Interviewer: The target is an outer membrane beta-barrel protein from an unclassified Pseudoalteromonas, possibly just one domain of it.

Target sequence: MINKLALLPLLLISSLSLAQEPTPQWYTGITAGLNHTDSDTLGDPNTKYGIKGGYILNHWLAVESEFILHNNESNRFCDSAEFSNECVTLKQEYYYGFIGLRATKPVGNVFAFTARLGGALANYDSSLTGSESKFNVSGSLGMLWNIGQNSQLTLELQQVDYALANKAHENIISQNLSFTMKF

Starting binder: SSKVEEALAQAKPVVDELVKDIKAGKNVRKSMREIFKAIKAARKLGGLEAVKKVITYVQQQLR

Modelled complex:
Amino acid sequence: MINKLALLPLLLISSLSLAQEPTPQWYTGITAGLNHTDSDTLGDPNTKYGIKGGYILNHWLAVESEFILHNNESNRFCDSAEFSNECVTLKQEYYYGFIGLRATKPVGNVFAFTARLGGALANYDSSLTGSESKFNVSGSLGMLWNIGQNSQLTLELQQVDYALANKAHENIISQNLSFTMKF
Amino acid sequence: SSKVEEALAQAKPVVDELVKDIKAGKNVRKSMREIFKAIKAARKLGGLEAVKKVITYVQQQLR
């Protein structure tokens, strides 16, 4: 009798351990990227990096935000001639905040196509032309790999448009690699 | 120097096109790239002094 009575509490504890675990709905991660350029004028490819986070709404849709800094190549022009005592630095700084939707289309258990569409508040600071900010539509297309139960790699192409003085603008297209973890 | 003046003269059409595109509110990706090429060419021809004068000219045209 005592053994049967003790078995009932153990069965209840076991059934509690079978309770459904919470499905992860948040994710956070890091992004690194390379600007796609076809111009020798920019010199070496610019890089970018940042953080992202999102909230999974359902099996194909999430709200995502992202903050990105470009590696700001300060183009120092120093004369190799010995009569130049100083360098001139031409600085350009690009950074943005993004918020939007991420859609995914799974192909099997490991791989998915992905797209983002949202708004970017893009900031451009230049010692040549001054500083401006602009809110623009930004989008991306890419591929996502589930590399663990709650970890993912994403490779994408993204477009961000930066404002300059007098409504002038510059588009930057980048190749991004992101690592995200769900929790 | 005459090399510096030559460098500025060679850069001026490129700067004028950038300033025109900026004032017209156009996409300046092409003209911004051409400015960097012009600055590199100015460095080769007239050194750092030429670079400074090209940059100053851009800033003056945008004021």

How does this 63-residue minibinder sit?

Designer: All structures and binding effects here are computed predictions, not measurements. The binder's second and third helices carry most of the interface. Its Phe36, Ile39, Leu48 and Ile55 lie against a largely hydrophobic target surface formed by Phe77, Val88, Leu90 and Leu128. Its Arg33 and Lys52 form salt bridges with target Asp38 and Glu86. The best design so far is our reference, and edited residues are always the binder's.

Interviewer: Lys40 hydrogen-bonds to the backbone of target Asp40, and Val51 has no steady contact. Would you expect histidine in place of Lys40, with leucine in place of Val51, to help the binder engage?

Designer: No, predicted engagement seems unaffected. Both new side chains reach target Phe77, and Leu51 also meets Val88. But the hydrogen bond goes, and binder Phe36 loses target Leu90, so gains and losses may cancel.

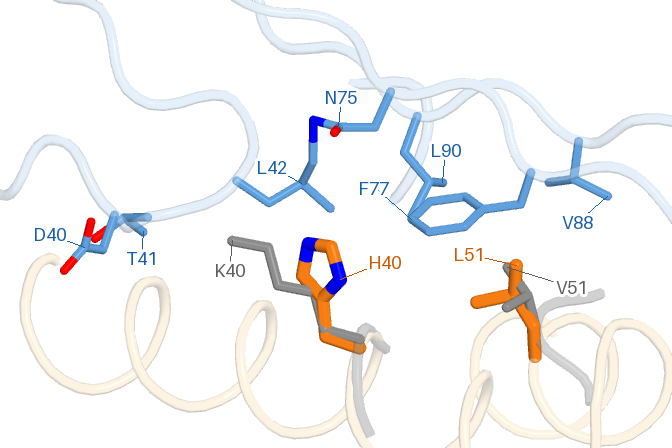
Histidine in place of Lys40 and leucine in place of Val51 near Phe77 and Val88, with old side chains gray, new ones orange and target residues blue. Throughout, dashed lines are the polar contacts of just the one model drawn; the text follows the consensus of the predictions, so the two can differ.

Interviewer: Asp21 grazes target Ala168, and Val58 rests on target Leu128. If I drop threonine in place of Asp21 with tryptophan in place of Val58, do I miss a better binder?

Designer: No, drop it; predicted binding declines. The variant has no reliable pose, so crowding by the large indole is only a guess.

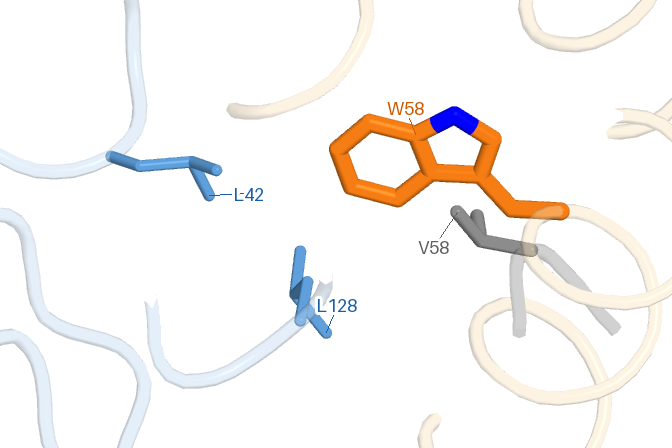
Tryptophan in place of Val58, with target Leu42 and Leu128.

Interviewer: Glu34 has no steady partner, while Leu48 contacts target Phe77, Glu86 and Val88, and its backbone bonds to Asp79. Is binding better or worse with lysine in place of both Glu34 and Leu48?

Designer: Worse, by prediction, and the placement is uncertain. A charge may sit poorly against Phe77 and Val88.

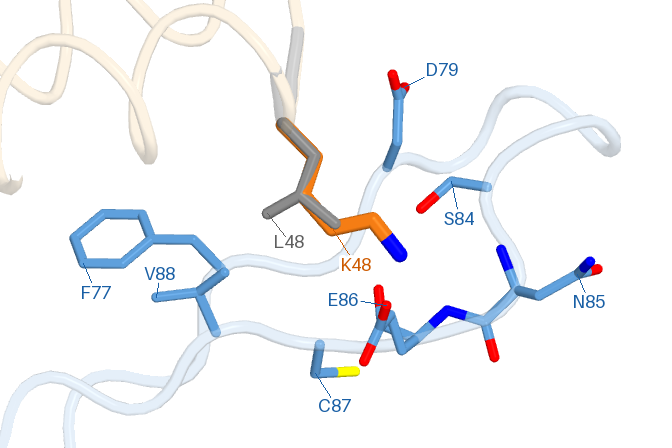
Lysine in place of Leu48, overlaid on the earlier pose, with target Phe77, Glu86 and Val88.

Interviewer: Lys26 bonds backbone to backbone with target His169, Lys40 bonds to target Asp40's backbone, and Leu62 touches target Thr129. Should arginine in place of Lys26, serine in place of Lys40 and proline in place of Leu62 help?

Designer: No, computed engagement looks unchanged. Those side chains may be dispensable, though there is no trustworthy pose to check.

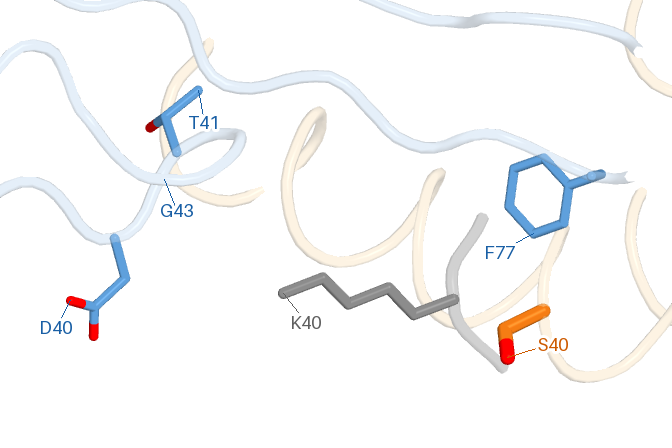
Serine in place of Lys40, with target Asp40 and Phe77.

Interviewer: Ile35 just brushes target Leu128, and Leu48 sits against target Phe77 and Val88. Would I lose a better binder by skipping proline in place of Ile35 with glutamine in place of Leu48?

Designer: No, predicted binding falls, and no clear pose emerges. Proline could disrupt the second helix, or glutamine could weaken the hydrophobic contact.

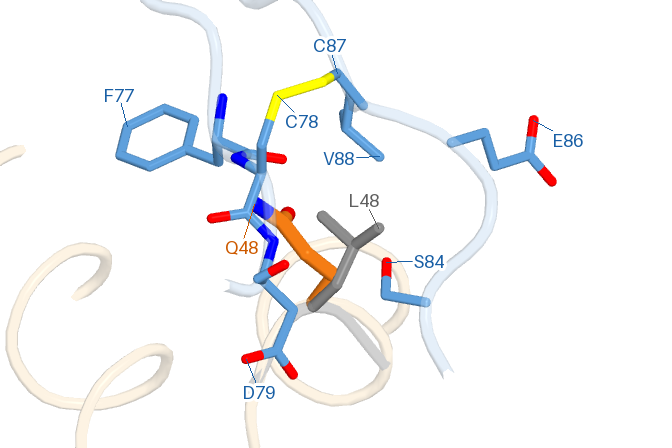
Glutamine in place of Leu48, overlaid on the earlier pose, with target Phe77 and Val88.

Interviewer: Lys40 bonds to target Asp40's backbone, while Lys52 pairs with target Glu86 and touches Val88. Tell me whether glutamine in place of Lys40, with histidine in place of Lys52, binds better or worse.

Designer: Better, in the prediction, so this becomes the reference. Gln40 lies on target Phe77, and His52 keeps Val88 without the salt bridge. Binder Met32 gains target Thr41 and binder Arg33 pairs with target Asp40, while backbone bonds to target His169 disappear. The gain may come from this resettling, and neither edit can be credited alone.

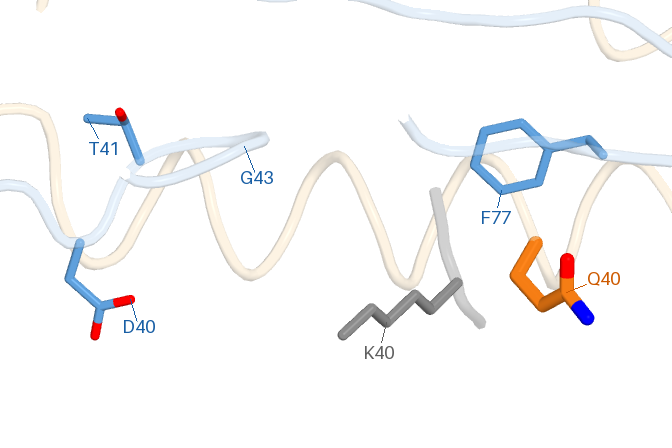
Glutamine in place of Lys40, with target Asp40 and Phe77.

Interviewer: Met32 now touches target Thr41, and Ile35 skims target Leu128. Would tyrosine in place of Met32 and leucine in place of Ile35 help?

Designer: No, they should hinder engagement. The pose is unresolved, but a rigid ring may fit less easily than flexible methionine.

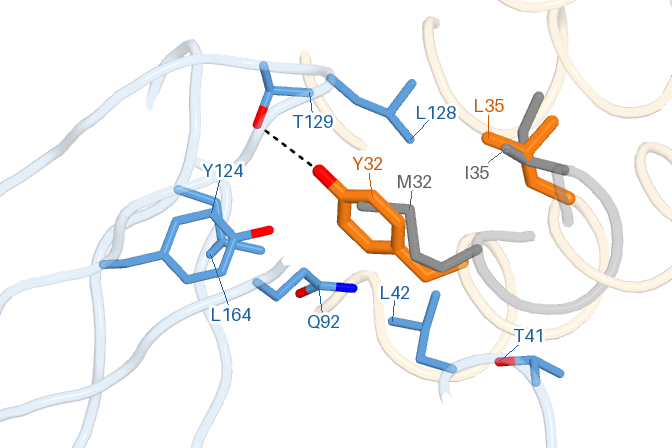
Tyrosine in place of Met32 and leucine in place of Ile35, with target Thr41 and Leu128.

Interviewer: Arg29 forms a salt bridge with target Asp38, and Leu48 nestles among target Cys78, Asp79, Glu86, Cys87 and Val88. Is anything lost by dropping asparagine in place of Arg29 with tryptophan in place of Leu48?

Designer: No, predicted binding declines sharply, with no dependable pose. Asparagine cannot make that salt bridge, and tryptophan may overfill leucine's niche.

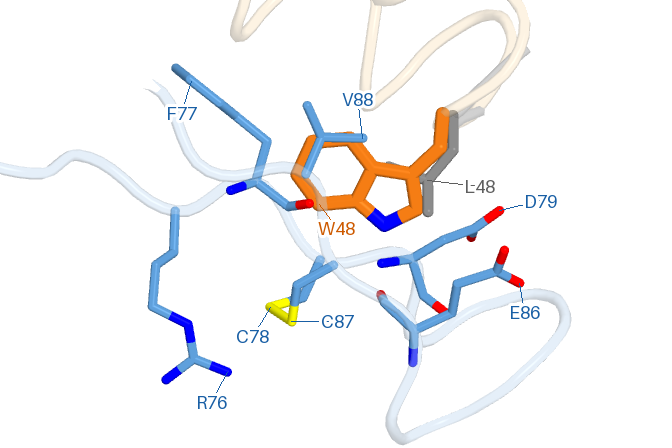
Tryptophan in place of Leu48, overlaid on the earlier pose, with target Phe77, Glu86 and Val88.

Interviewer: Ile55 lies against target Leu90 and Leu128, and Gln59 bonds to target Ser127's backbone. Better or worse with threonine in place of Ile55 and phenylalanine in place of Gln59?

Designer: Far worse, as modelled. The placement is doubtful, but threonine offers the leucines less hydrophobic surface, and phenylalanine's ring cannot make that bond.

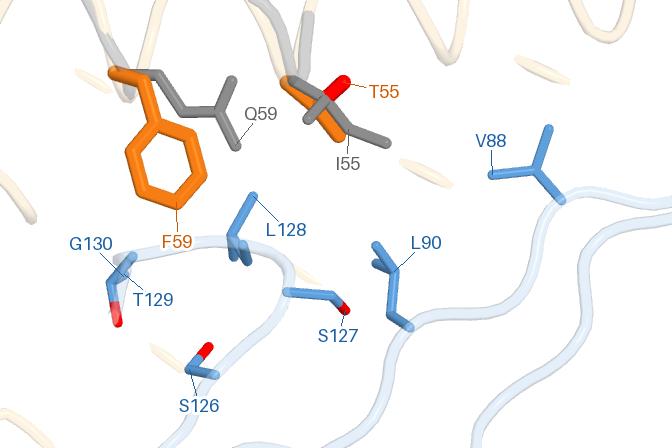
Threonine in place of Ile55 and phenylalanine in place of Gln59, overlaid on the earlier pose, with target Leu90, Ser127 and Leu128.

Interviewer: Arg29 pairs with target Asp38, Arg43 touches target Phe77 and bonds to Cys78's backbone, and Leu62 meets target Thr129. Would lysine in place of Arg29, isoleucine in place of Arg43 and lysine in place of Leu62 help?

Designer: No, they should hinder engagement badly. No firm pose separates the causes, though losing the hydrogen-bonding side chain at 43 is one candidate.

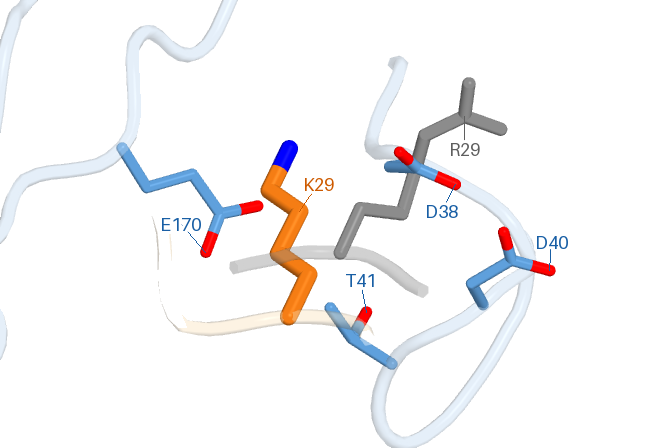
Lysine in place of Arg29, with target Asp38 and Asp40.

Interviewer: Asn27 lightly touches target His169 and Glu170, and Ile39 rests on target Phe77. I'm tempted to drop aspartate in place of Asn27 with valine in place of Ile39. Would I miss a better binder?

Designer: No, predicted binding weakens. The pose is uncertain, but aspartate might be repelled by Glu170.

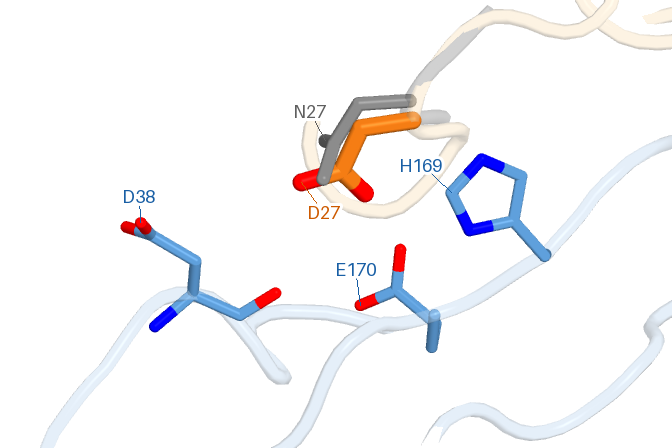
Aspartate in place of Asn27, overlaid on the earlier pose, with target Asp38, His169 and Glu170.

Interviewer: Ile39 and Arg43 both touch target Phe77, Arg43 bonds to target Cys78's backbone, and Thr56 has no steady partner. Better or worse with valine in place of Ile39, histidine in place of Arg43 and aspartate in place of Thr56?

Designer: Better, by prediction, and all three carry into the reference. Val39 meets target Phe77 and Leu90. His43 keeps Phe77 and the Cys78 bond and adds a bond to target Asp79, so a polar ring seems to suit this mixed surface. Asp56 makes no steady contact, while binder Arg29 and Met32 pick up target Gln92. Since valine appears in both variants, Asp27 looks the likelier cause of the previous decline.

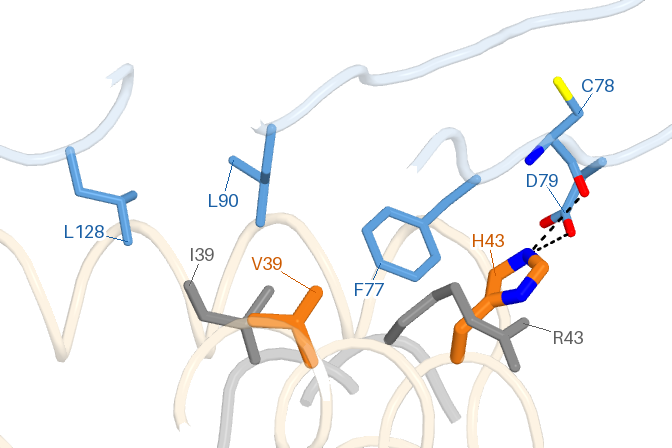
Histidine in place of Arg43 and valine in place of Ile39, with target Phe77, Cys78, Asp79 and Leu90.

Interviewer: Asn27 now grazes target Ser39 and Asp40, while Phe36 contacts target Asn75, Leu90, Lys91, Gln92 and Leu128. Would leucine in place of both Asn27 and Phe36 help?

Designer: No, it should greatly hinder engagement. The binder shifts, with Leu27 on target Glu170 and Leu36 on target Asn75 and Phe77. Leucine probably cannot fill the space the aromatic ring occupies.

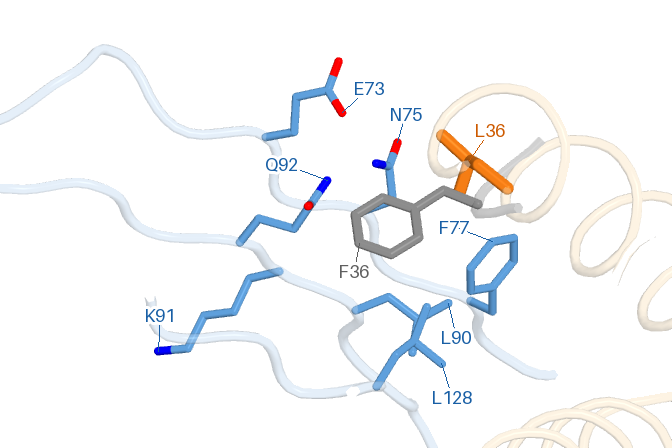
Leucine in place of Phe36, with target Asn75, Leu90, Gln92 and Leu128.

Interviewer: Arg29 engages target Gln92, Tyr94 and Glu170, and Leu48 contacts target Phe77, Asp79, Glu86 and Val88. Would dropping lysine in place of Arg29 with isoleucine in place of Leu48 cost me a better binder?

Designer: No, computed binding declines. Lys29 loses the Glu170 salt bridge but bonds to target Asn46 and Asn71, and Ile48 keeps leucine's partners. The contacts don't clearly explain the drop.

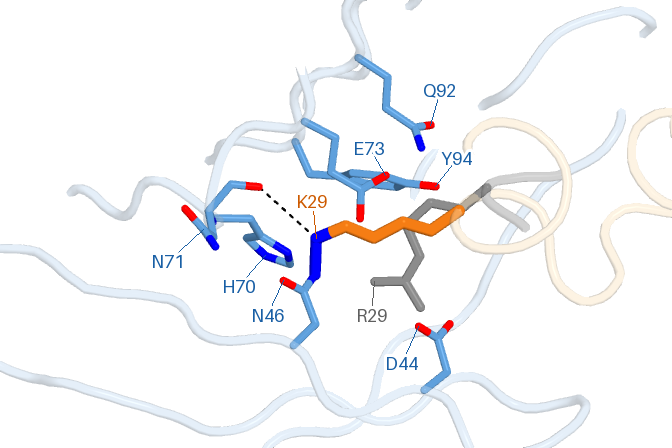
Lysine in place of Arg29, with target Asn46, Asn71, Gln92 and Tyr94.

Interviewer: Arg33 forms salt bridges with target Asp44 and Glu73, and Gln40 lies on target Phe77. Better or worse with isoleucine in place of Arg33 and leucine in place of Gln40?

Designer: Predicted to be much worse, with no convincing pose. Leaving two acids without their positive partner is the likely cost.

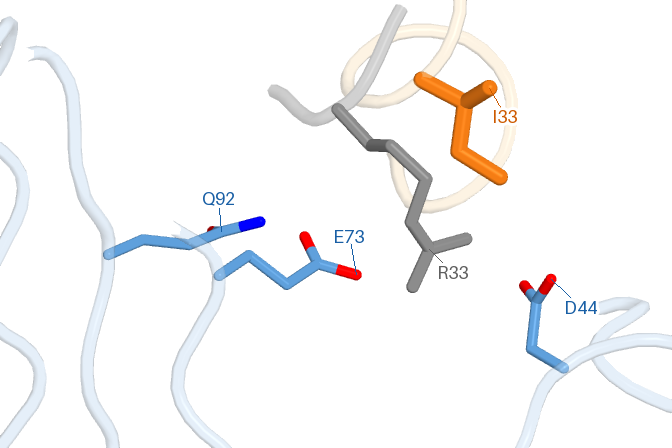
Isoleucine in place of Arg33, overlaid on the earlier pose, with target Asp44 and Glu73.

Interviewer: Neither Asp21 nor Ser31 steadily touches the target. Would you expect lysine in place of Asp21 and asparagine in place of Ser31 to help?

Designer: Yes, they should, and this becomes the reference. Neither new residue makes a steady contact. Binder Gln59 gains target Leu128 and binder Leu62 loses target Thr129, which hardly explains it. Extra positive charge might suit this acidic face.

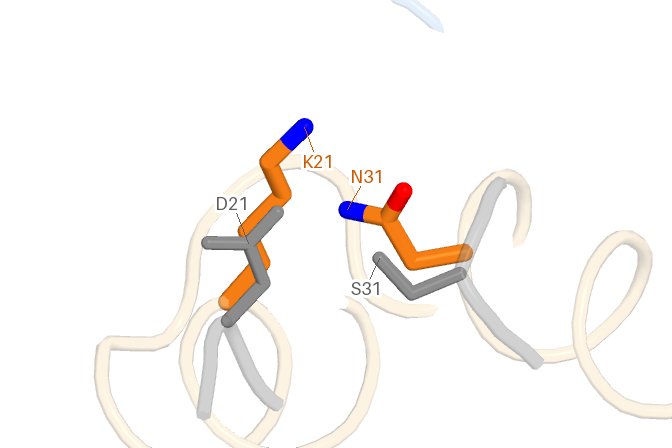
Lysine in place of Asp21 and asparagine in place of Ser31, with no target residue close enough to draw.

Interviewer: Leu48 contacts target Phe77, Asp79, Glu86 and Val88, and Ile55 spans target Leu90 and Leu128. Would I miss a better binder by dropping methionine in place of Leu48 with valine in place of Ile55?

Designer: No, predicted binding falls. Met48 picks up Cys78 but loses Glu86 and the backbone bond to Asp79, and Val55 no longer reaches Leu128. Shape seems to matter as well as hydrophobicity.

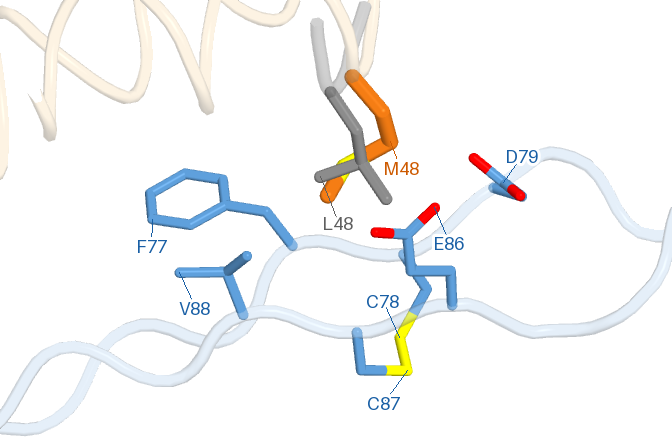
Methionine in place of Leu48, with target Phe77, Asp79, Glu86 and Val88.

Interviewer: Arg33 bonds to target Thr37 and pairs with Asp44 and Glu73, while His52 only brushes target Val88. Better or worse with alanine in place of Arg33 and tyrosine in place of His52?

Designer: Far worse, in the model. Tyr52 leans on Val88, but Ala33 touches only target Thr41. The lost salt bridges are again the likely reason.

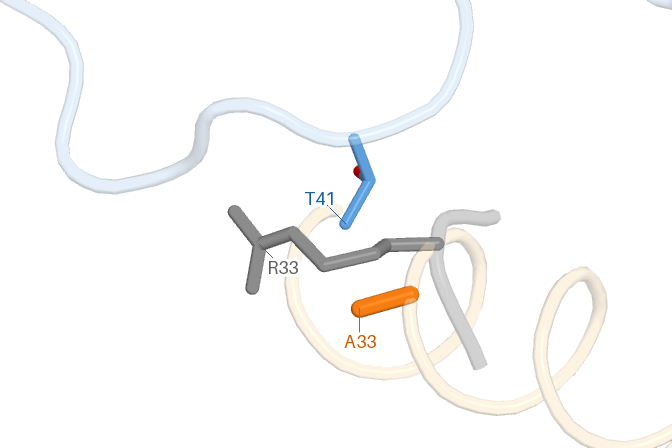
Alanine in place of Arg33, with the old binder overlaid on the new pose, beside target Thr41.

Interviewer: Which design comes out best overall?

Designer: The one carrying Lys21, Asn31, Val39, Gln40, His43, His52 and Asp56. It is predicted to bind far better than the start, with a confidently modelled interface.

Its sequence: SSKVEEALAQAKPVVDELVKKIKAGKNVRKNMREIFKAVQAAHKLGGLEAVHKVIDYVQQQLR

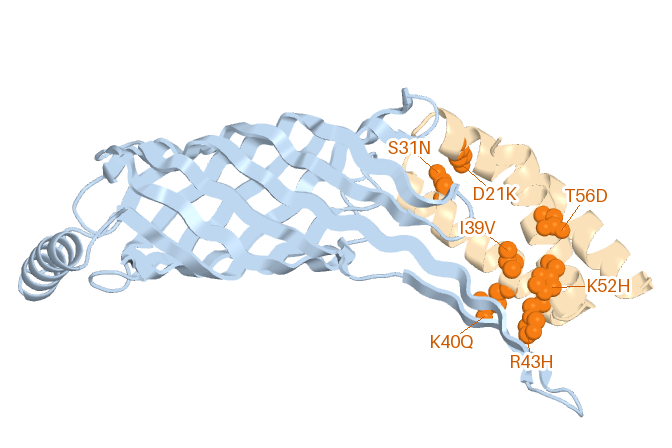
The final complex, with the target pale blue, the binder pale orange and side chains that differ from the start as orange spheres.

Interviewer: So what does this target want from a binder?

Designer: The predictions favor well-fitted hydrophobic side chains over target Phe77, Val88, Leu90 and Leu128: an aromatic ring at binder position 36, valine at 39, leucine at 48 and isoleucine at 55. They favor histidine at 43, bonding to target Cys78 and Asp79. On the polar side, they favor arginine at 33 for target Asp44 and Glu73, arginine at 29 for Asn35 and His70, and asparagine at 27 for Asp38, Ser39 and Asp40. Binder position 40 seems tolerant of several polar side chains.

Every edit comes with others, so single positions remain inferences. Still, the predictions argue against removing the charge at 33, shrinking 36 or 55, putting an acid at 27, or replacing Leu48, even with a similar side chain.